Scientist: The target is ribosome-binding factor A from an unclassified Acidobacteriota bacterium: MRERGHRAERVAELIREELGELLQCEVKDPRVGFATVIAVHVSADMRTARVAVSILGDESQKKQSMEGLASARNYLRHELAQRLGLRHVPAMVFELDRTEESAQRIEELLRQSRNKP

The starting antibody Fv is: VH: DVQLQESGPSLVKPSQTLSLTCSVTGDSISLGSWSWIRKFPGNRLEYMGYVNYIGSTYYNPSLKSRISITRDTSKNQYYLDLNSVTTEDTATYYCANGGGNYWGQGTLVTVSA VL: DIVLTQSPATLSVTPGNSVSLSCRASQSIGKRLHWYQQKSHESPRLLIKAASYLVSGIPSRFSGSGSGTDFTLSINSVETEDFGMYFCQQRYDLPLTFGGGTKLEIK

Predicted complex (target, then binder):
Amino acid sequence: MRERGHRAERVAELIREELGELLQCEVKDPRVGFATVIAVHVSADMRTARVAVSILGDESQKKQSMEGLASARNYLRHELAQRLGLRHVPAMVFELDRTEESAQRIEELLRQSRNKP
Amino acid sequence: DVQLQESGPSLVKPSQTLSLTCSVTGDSISLGSWSWIRKFPGNRLEYMGYVNYIGSTYYNPSLKSRISITRDTSKNQYYLDLNSVTTEDTATYYCANGGGNYWGQGTLVTVSA
Amino acid sequence: DIVLTQSPATLSVTPGNSVSLSCRASQSIGKRLHWYQQKSHESPRLLIKAASYLVSGIPSRFSGSGSGTDFTLSINSVETEDFGMYFCQQRYDLPLTFGGGTKLEIK
Repeated sequence: MRERGHRAERVAELIREELGELLQCEVKDPRVGFATVIAVHVSADMRTARVAVSILGDESQKKQSMEGLASARNYLRHELAQRLGLRHVPAMVFELDRTEESAQRIEELLRQSRNKP
Repeated sequence: DVQLQESGPSLVKPSQTLSLTCSVTGDSISLGSWSWIRKFPGNRLEYMGYVNYIGSTYYNPSLKSRISITRDTSKNQYYLDLNSVTTEDTATYYCANGGGNYWGQGTLVTVSA
Repeated sequence: DIVLTQSPATLSVTPGNSVSLSCRASQSIGKRLHWYQQKSHESPRLLIKAASYLVSGIPSRFSGSGSGTDFTLSINSVETEDFGMYFCQQRYDLPLTFGGGTKLEIK
């Protein structure tokens, strides 16, 4: 029980660091666009990694970038397996993180309401 | 089990092109990112560049006008070409995977007249 | 380019004692620092990734710490097989760069 929890948290941290490095330095792929890893959560059974990403752009650009990440999934899993020495890399599920966008949207709405007569 | 091995000439004359091959076994080069690194006399290491899974390249700006990294996925090999060499290019050349987990044994290339 | 400064350049130690090797970055690189060992006539061997994560198969007497600009590789109870060169490498921004190395030698 404790060992599985510690292992999942350790693997999540390693995945976050390696994905950040890969997206920053090694993924020169126009299909992916500019994506930033916000958080990684690995399931207790180590089968799934939920990867929250932030993507700048409009909804069409976000959709294209998410599709690009999906198309790079095999490369990313391959690199993670090699770099982390894992026999079985958790299946990655990319999720769009809208936390920063929500804060920016709230800030814009507040600014707009102050400017309205 | 991933293994990388450099091959090519050990002696190159100034102004010529240094050409090296990295042969990869135990993995498909089309699935990863693959780098060249060199070590000068005096233990200084220099990252030279990479070719990635879609064939995109990065070259260290210090070498950009002289360096080319290519690959042949059917042979599972990737290559370094360094043009217009001088004696300052004398170094041990390594191929390595993108993460630095696997390195070739290194090959010493001497540039001398 | 991000410059990594390793100190000391040479570290003499009696086997059984513990040592720490320093790597300092010219700007913050978070935790994106690798440590390598290189013995004479061998390829670099990755010891530590992301500042503190011990690579599988590396003895537990090796450990890493730090973030931002100051990083340390520690070897607890140095063994005779540990003598050689140690390099740090930043993986924060391209070009990837290495420190100048620390030579660990027998006292």

Where does it sit?

Colleague: Across target helices bearing Glu17, Glu18, Glu21 and Glu26 on one side and Tyr75, His78, Gln82 and Arg83 on the other, plus the loop from Val27 to Arg31. Numbering is sequential along each chain, and antibody residues are marked heavy or light. Nothing here is measured: every structure and outcome comes from prediction.

Scientist: In the first trial, is predicted binding preserved, improved or reduced by heavy N101Q?

Colleague: Sharply reduced. Heavy Asn101, in CDR-H3, hydrogen-bonds to the backbone of target Arg83. Glutamine's extra length may spoil that fit, but the variant has no reliable pose to inspect.

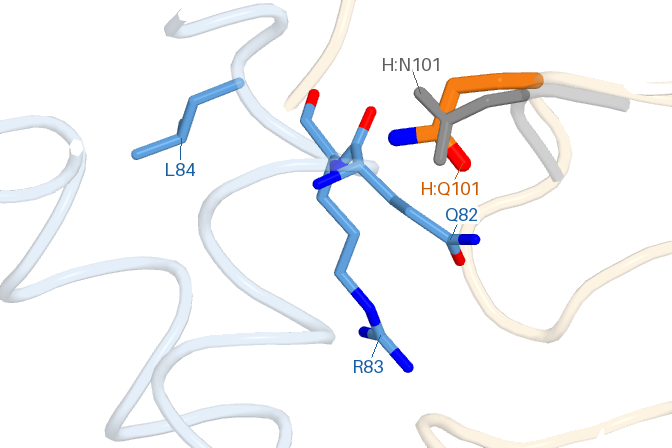
Heavy N101Q overlaid on the earlier pose, with the old side chain gray, the new one orange, and target Gln82, Arg83 and Leu84 blue. Only one of the repeated predictions is pictured each time, with dashes for its possible hydrogen bonds; a bond that most other predictions lack is treated as absent in the text.

Scientist: Is heavy Y50F a predicted upgrade?

Colleague: Yes, and it becomes the running best. The CDR-H2 tyrosine lies against target Cys25 and Glu26, hydrogen-bonding to the Cys25 backbone. Phenylalanine gives up that bond, keeps both neighbours and adds Lys28, so the ring seems more useful than the hydroxyl.

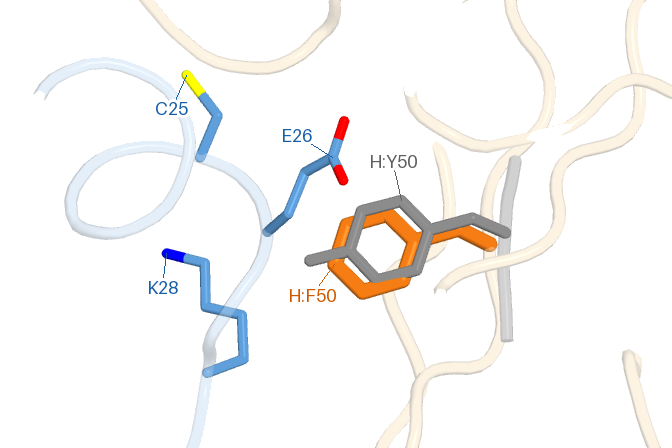
Heavy Y50F with target Cys25, Glu26 and Lys28.

Scientist: Is heavy S56K favourable for modelled binding?

Colleague: No, strongly unfavourable. This CDR-H2 serine nestles against target Lys28 and hydrogen-bonds to its backbone. Lysine yields no dependable pose, perhaps because it is too long and brings a like charge.

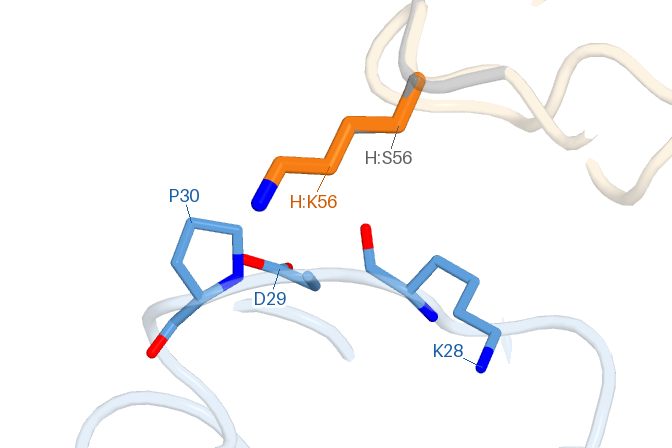
Heavy S56K overlaid on the earlier pose, with target Lys28, Asp29 and Pro30.

Scientist: What does light A50R do to predicted binding?

Colleague: It improves it, and the swap is carried forward. The CDR-L2 alanine makes no consistent contact in the running best. Arginine reaches target Glu17 and Glu18, forming a salt bridge with Glu18, which plausibly explains the gain. Meanwhile, light Leu96 picks up target Cys25 as heavy Phe50 loses it.

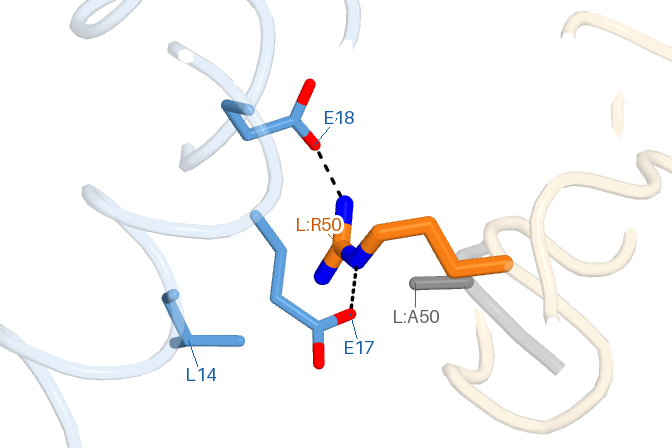
Light A50R with target Leu14, Glu17 and Glu18.

Scientist: Would heavy N101Q upgrade this newer running best?

Colleague: No, it's a predicted sideways move. Both side chains now only graze target Gln82 and Arg83. With the backbone bond already gone, there is apparently little to lose.

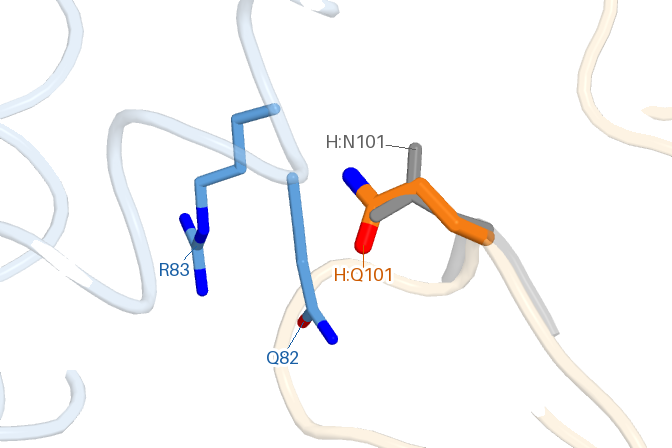
Heavy N101Q with target Gln82 and Arg83.

Scientist: Do the predictions favour heavy Y53G?

Colleague: No, it's very unfavourable. This CDR-H2 tyrosine rests against target Val27, Asp29, Ala72 and Tyr75, and hydrogen-bonds to Asp29. Glycine removes the whole side chain, and no convincing pose remains.

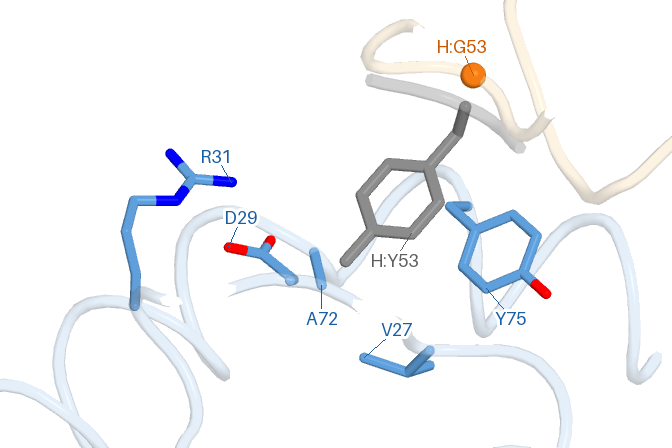
Heavy Y53G overlaid on the earlier pose, with target Val27, Asp29, Arg31, Ala72 and Tyr75.

Scientist: Does light R91Y preserve, improve or reduce computed binding?

Colleague: It greatly reduces it. Light Arg91, in CDR-L3, forms salt bridges with target Glu21 and Glu26, despite the positive Arg83 nearby. Tyrosine has no charge to pair with them, and the pose becomes uncertain.

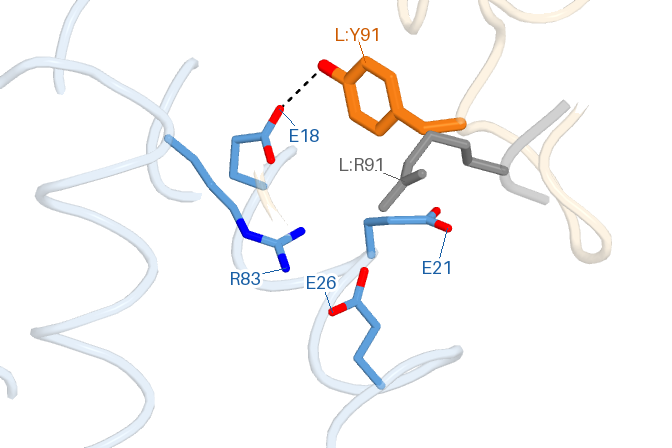
Light R91Y with target Glu18, Glu21, Glu26 and Arg83.

Scientist: Is light Y92L expected to be an upgrade?

Colleague: No, a sideways move, so tyrosine stays. This CDR-L3 position hydrogen-bonds to target Gln24 through its own backbone, which leucine does equally well.

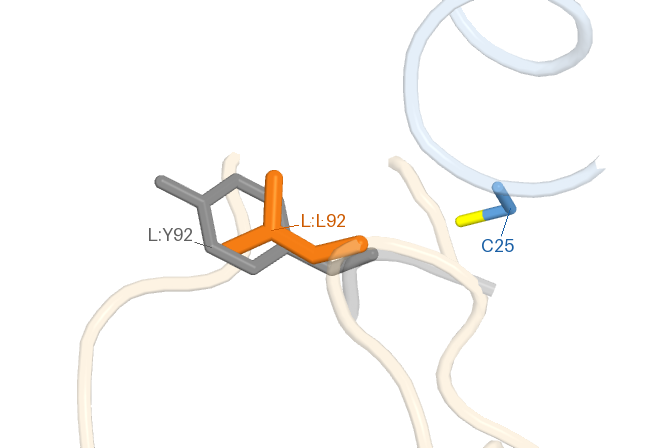
Light Y92L with target Cys25.

Scientist: Is heavy Y53I a favourable swap?

Colleague: No, the prediction is far worse, with no trustworthy pose. Isoleucine is hydrophobic, but probably cannot replace a flat ring spanning target Val27 to Tyr75, and it has no hydroxyl for Asp29.

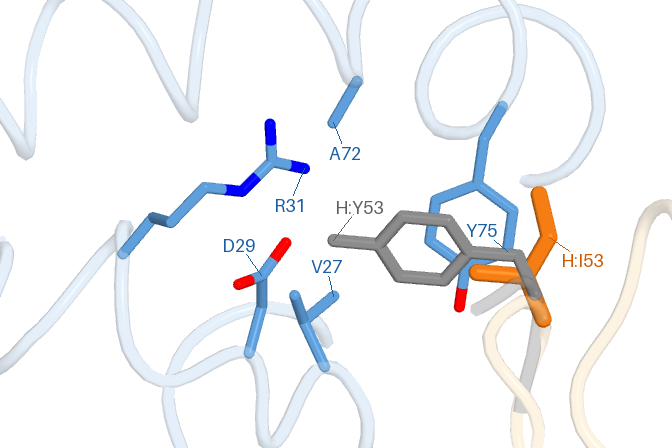
Heavy Y53I with target Val27, Asp29, Arg31, Ala72 and Tyr75.

Scientist: How does predicted binding respond to heavy S56W?

Colleague: It's reduced. Tryptophan touches target Lys28 and Pro30 but loses serine's bond to the Lys28 backbone. Heavy Ser33 gains contact with target Tyr75, while heavy Tyr53 loses packing against Asp29 and heavy Tyr58 against Lys28. Together with the lysine result, this suggests a small polar residue fits best.

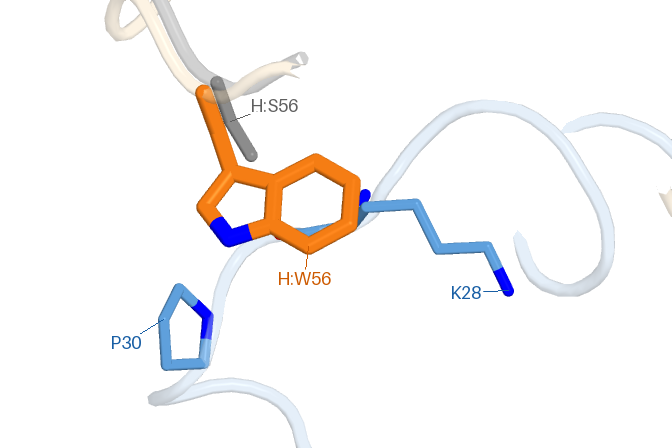
Heavy S56W with target Lys28 and Pro30.

Scientist: Is heavy G99R an upgrade over the running best?

Colleague: No, a predicted downgrade. The CDR-H3 glycine hardly meets target Glu26 and Arg83. Arginine adds a salt bridge to Glu79 and contacts with Gln82 and Arg83. Despite further gains nearby, light Lys49 loses its bridge to target Glu18, light Tyr92 its bond to Gln24, and heavy Asp27 its packing against His78. Those losses may outweigh the additions.

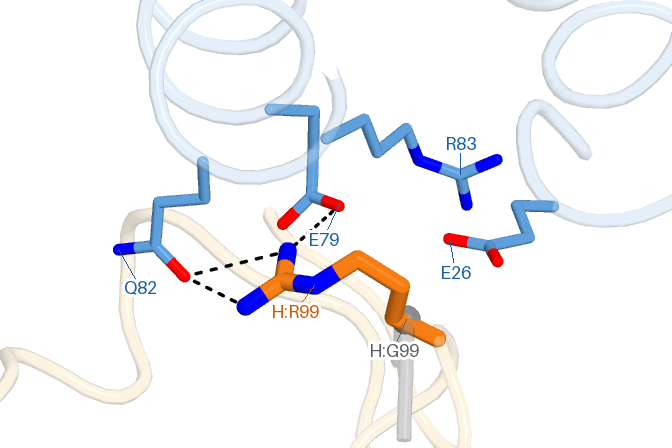
Heavy G99R with target Glu26, Glu79, Gln82 and Arg83.

Scientist: Is light R91L favourable for predicted binding?

Colleague: No, highly unfavourable. Leucine still touches target Glu21, but both salt bridges vanish, and light Arg32 leaves target Gly20. Shedding the like charge near Arg83 does not appear to compensate.

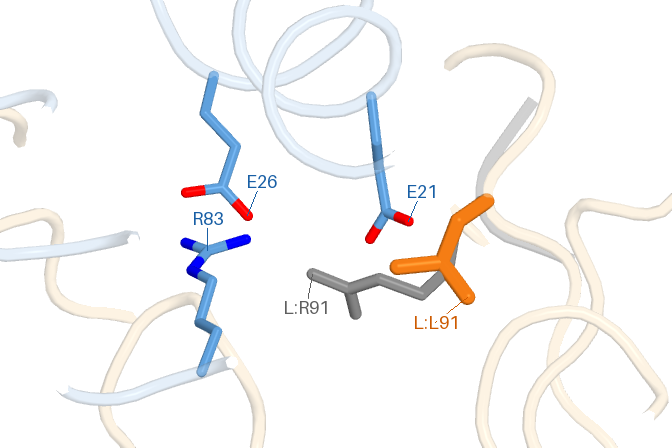
Light R91L with target Glu21, Glu26 and Arg83.

Scientist: Where does light D93N leave modelled binding?

Colleague: Preserved. The CDR-L3 aspartate just brushes target Gln24 and Cys25. Asparagine gains a hydrogen bond to Gln24 without a clear benefit, so it isn't kept.

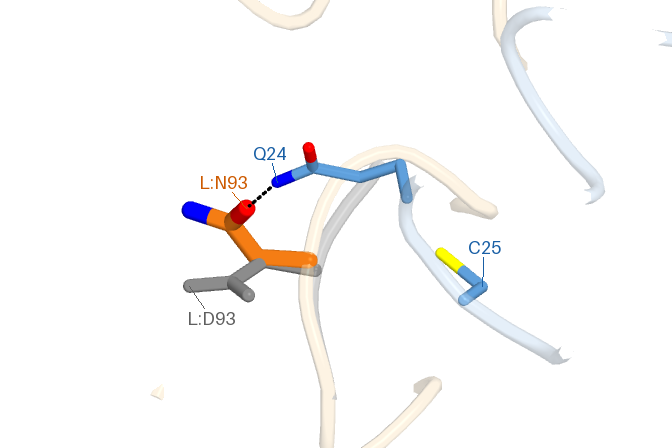
Light D93N with target Gln24 and Cys25.

Scientist: Does heavy N101K count as a predicted upgrade?

Colleague: No, it's another sideways move. Asparagine only skims target Gln82 and Arg83, and lysine finds no lasting partner, though heavy Ser33 gains contact with target Glu26. The running best is unchanged.

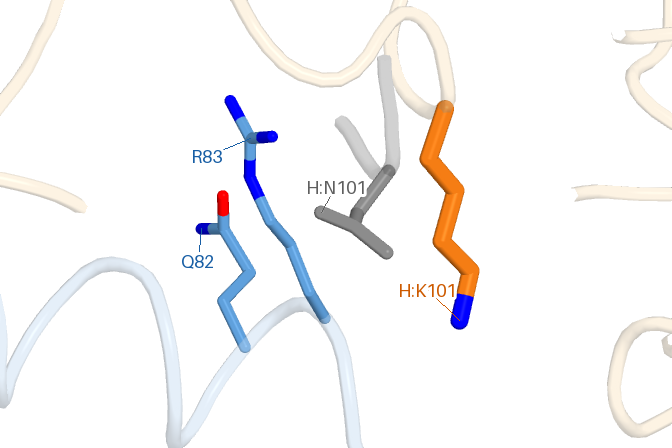
Heavy N101K with target Gln82 and Arg83.

Scientist: Do the predictions favour light Y53F?

Colleague: They're neutral, so tyrosine remains. Either CDR-L2 ring lies against target Leu14, suggesting the hydroxyl adds little in this design. Light Arg32 loses contact with target Gly20 at no evident cost.

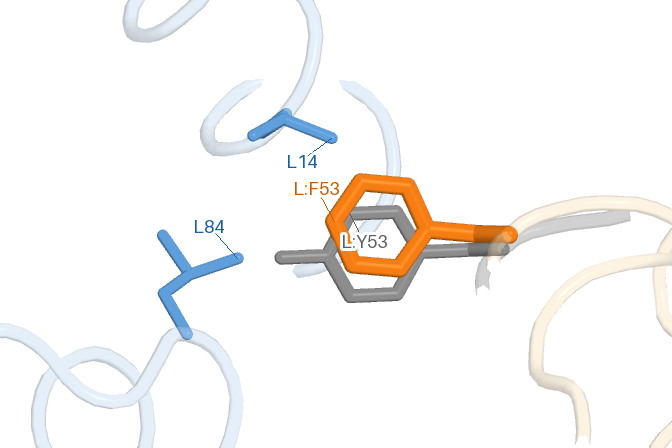
Light Y53F with target Leu14 and Leu84.

Scientist: Is predicted binding preserved, improved or reduced following light K49R?

Colleague: Improved, giving a new running best. This framework lysine forms a salt bridge with target Glu18 and hydrogen-bonds to the Arg83 backbone. Arginine keeps the bridge and trades the bond for packing against Arg83, despite their like charges. Light Tyr53 gains a bond to the target Leu84 backbone, while light Arg32 and Leu96 lose contacts. Arginine's broad, flat tip may fit better, though these mixed changes don't settle the cause.

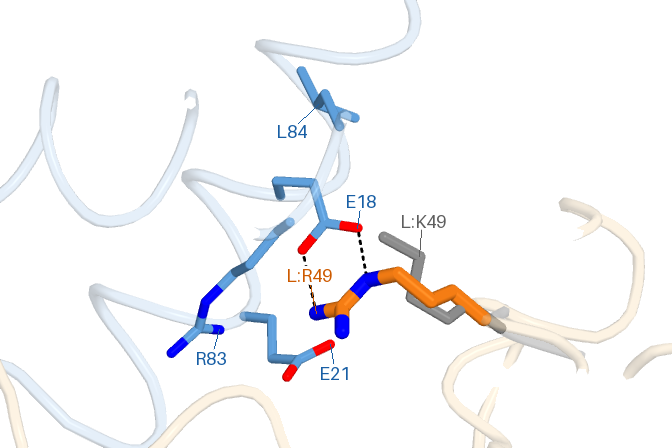
Light K49R with target Glu18, Glu21, Arg83 and Leu84.

Scientist: Would heavy Y53L be an upgrade?

Colleague: No, a large predicted downgrade. Leucine retains target Ala72 and Tyr75 but loses Val27 and Asp29, and heavy Asn52 loses its bond to the target Glu26 backbone. Tyrosine seems to tie helix and loop together as none of these smaller residues can.

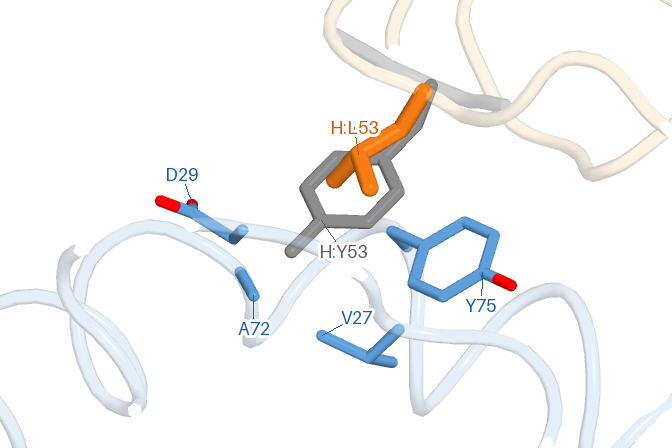
Heavy Y53L with target Val27, Asp29, Ala72 and Tyr75.

Scientist: Is light R91Y favourable on this running best?

Colleague: No, still predicted unfavourable, though less severely than before. Tyrosine contacts target Glu21, but arginine's bridges to Glu21 and Glu26 are gone, as is light Arg49's bridge to Glu18. New hydrogen bonds from heavy Ser33, heavy Asn52 and light Arg49 apparently cannot make up for them.

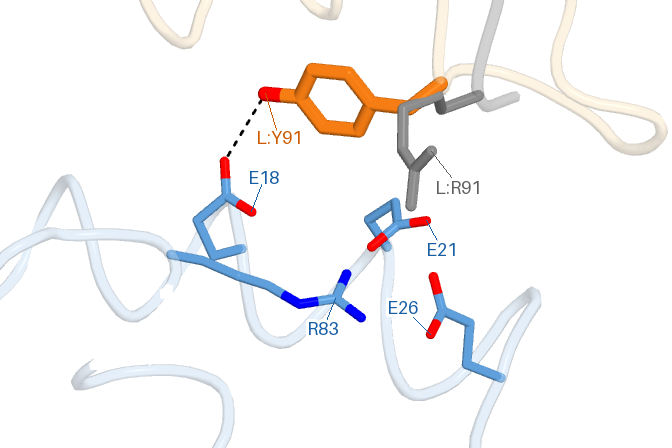
Light R91Y with target Glu18, Glu21, Glu26 and Arg83.

Scientist: Which design comes out best overall?

Colleague: The one combining heavy Y50F, light A50R and light K49R, predicted to bind far better than the start: VH: DVQLQESGPSLVKPSQTLSLTCSVTGDSISLGSWSWIRKFPGNRLEYMGFVNYIGSTYYNPSLKSRISITRDTSKNQYYLDLNSVTTEDTATYYCANGGGNYWGQGTLVTVSA VL: DIVLTQSPATLSVTPGNSVSLSCRASQSIGKRLHWYQQKSHESPRLLIRRASYLVSGIPSRFSGSGSGTDFTLSINSVETEDFGMYFCQQRYDLPLTFGGGTKLEIK

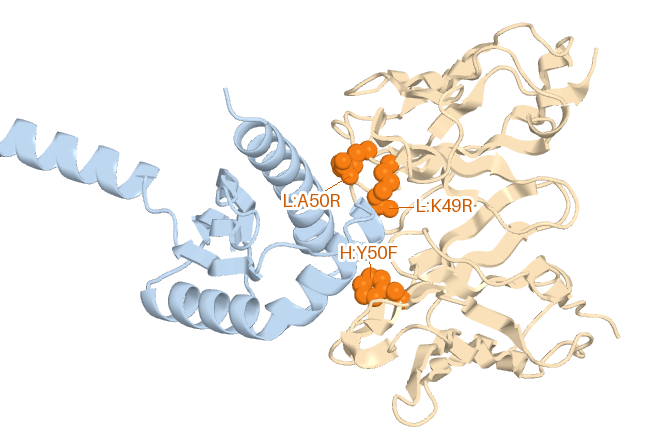
The whole final complex, with the target pale blue, the binder pale orange and side chains that differ from the start as orange spheres.

Scientist: So what does this target want from a binder?

Colleague: The predictions favour positive charge facing its glutamates: arginine at light 49 for Glu18, at light 50 for Glu17 and Glu18, and at light 91 for Glu21 and Glu26. Around its loop, they favour phenylalanine at heavy 50, a small hydrogen-bonding serine at heavy 56, and tyrosine at heavy 53, reaching both Asp29 and the helix at Tyr75. Heavy Asp27, Leu31, Asn97 and Tyr102 cover target His78 and Gln82, though no trial tests them.

Light 53, 92 and 93 tolerate the swaps tried, as does heavy 101 once its backbone bond is gone. The predictions argue against removing the charge at light 91, shrinking heavy 53, enlarging heavy 56, or placing arginine at heavy 99, where a new salt bridge comes at the expense of existing contacts.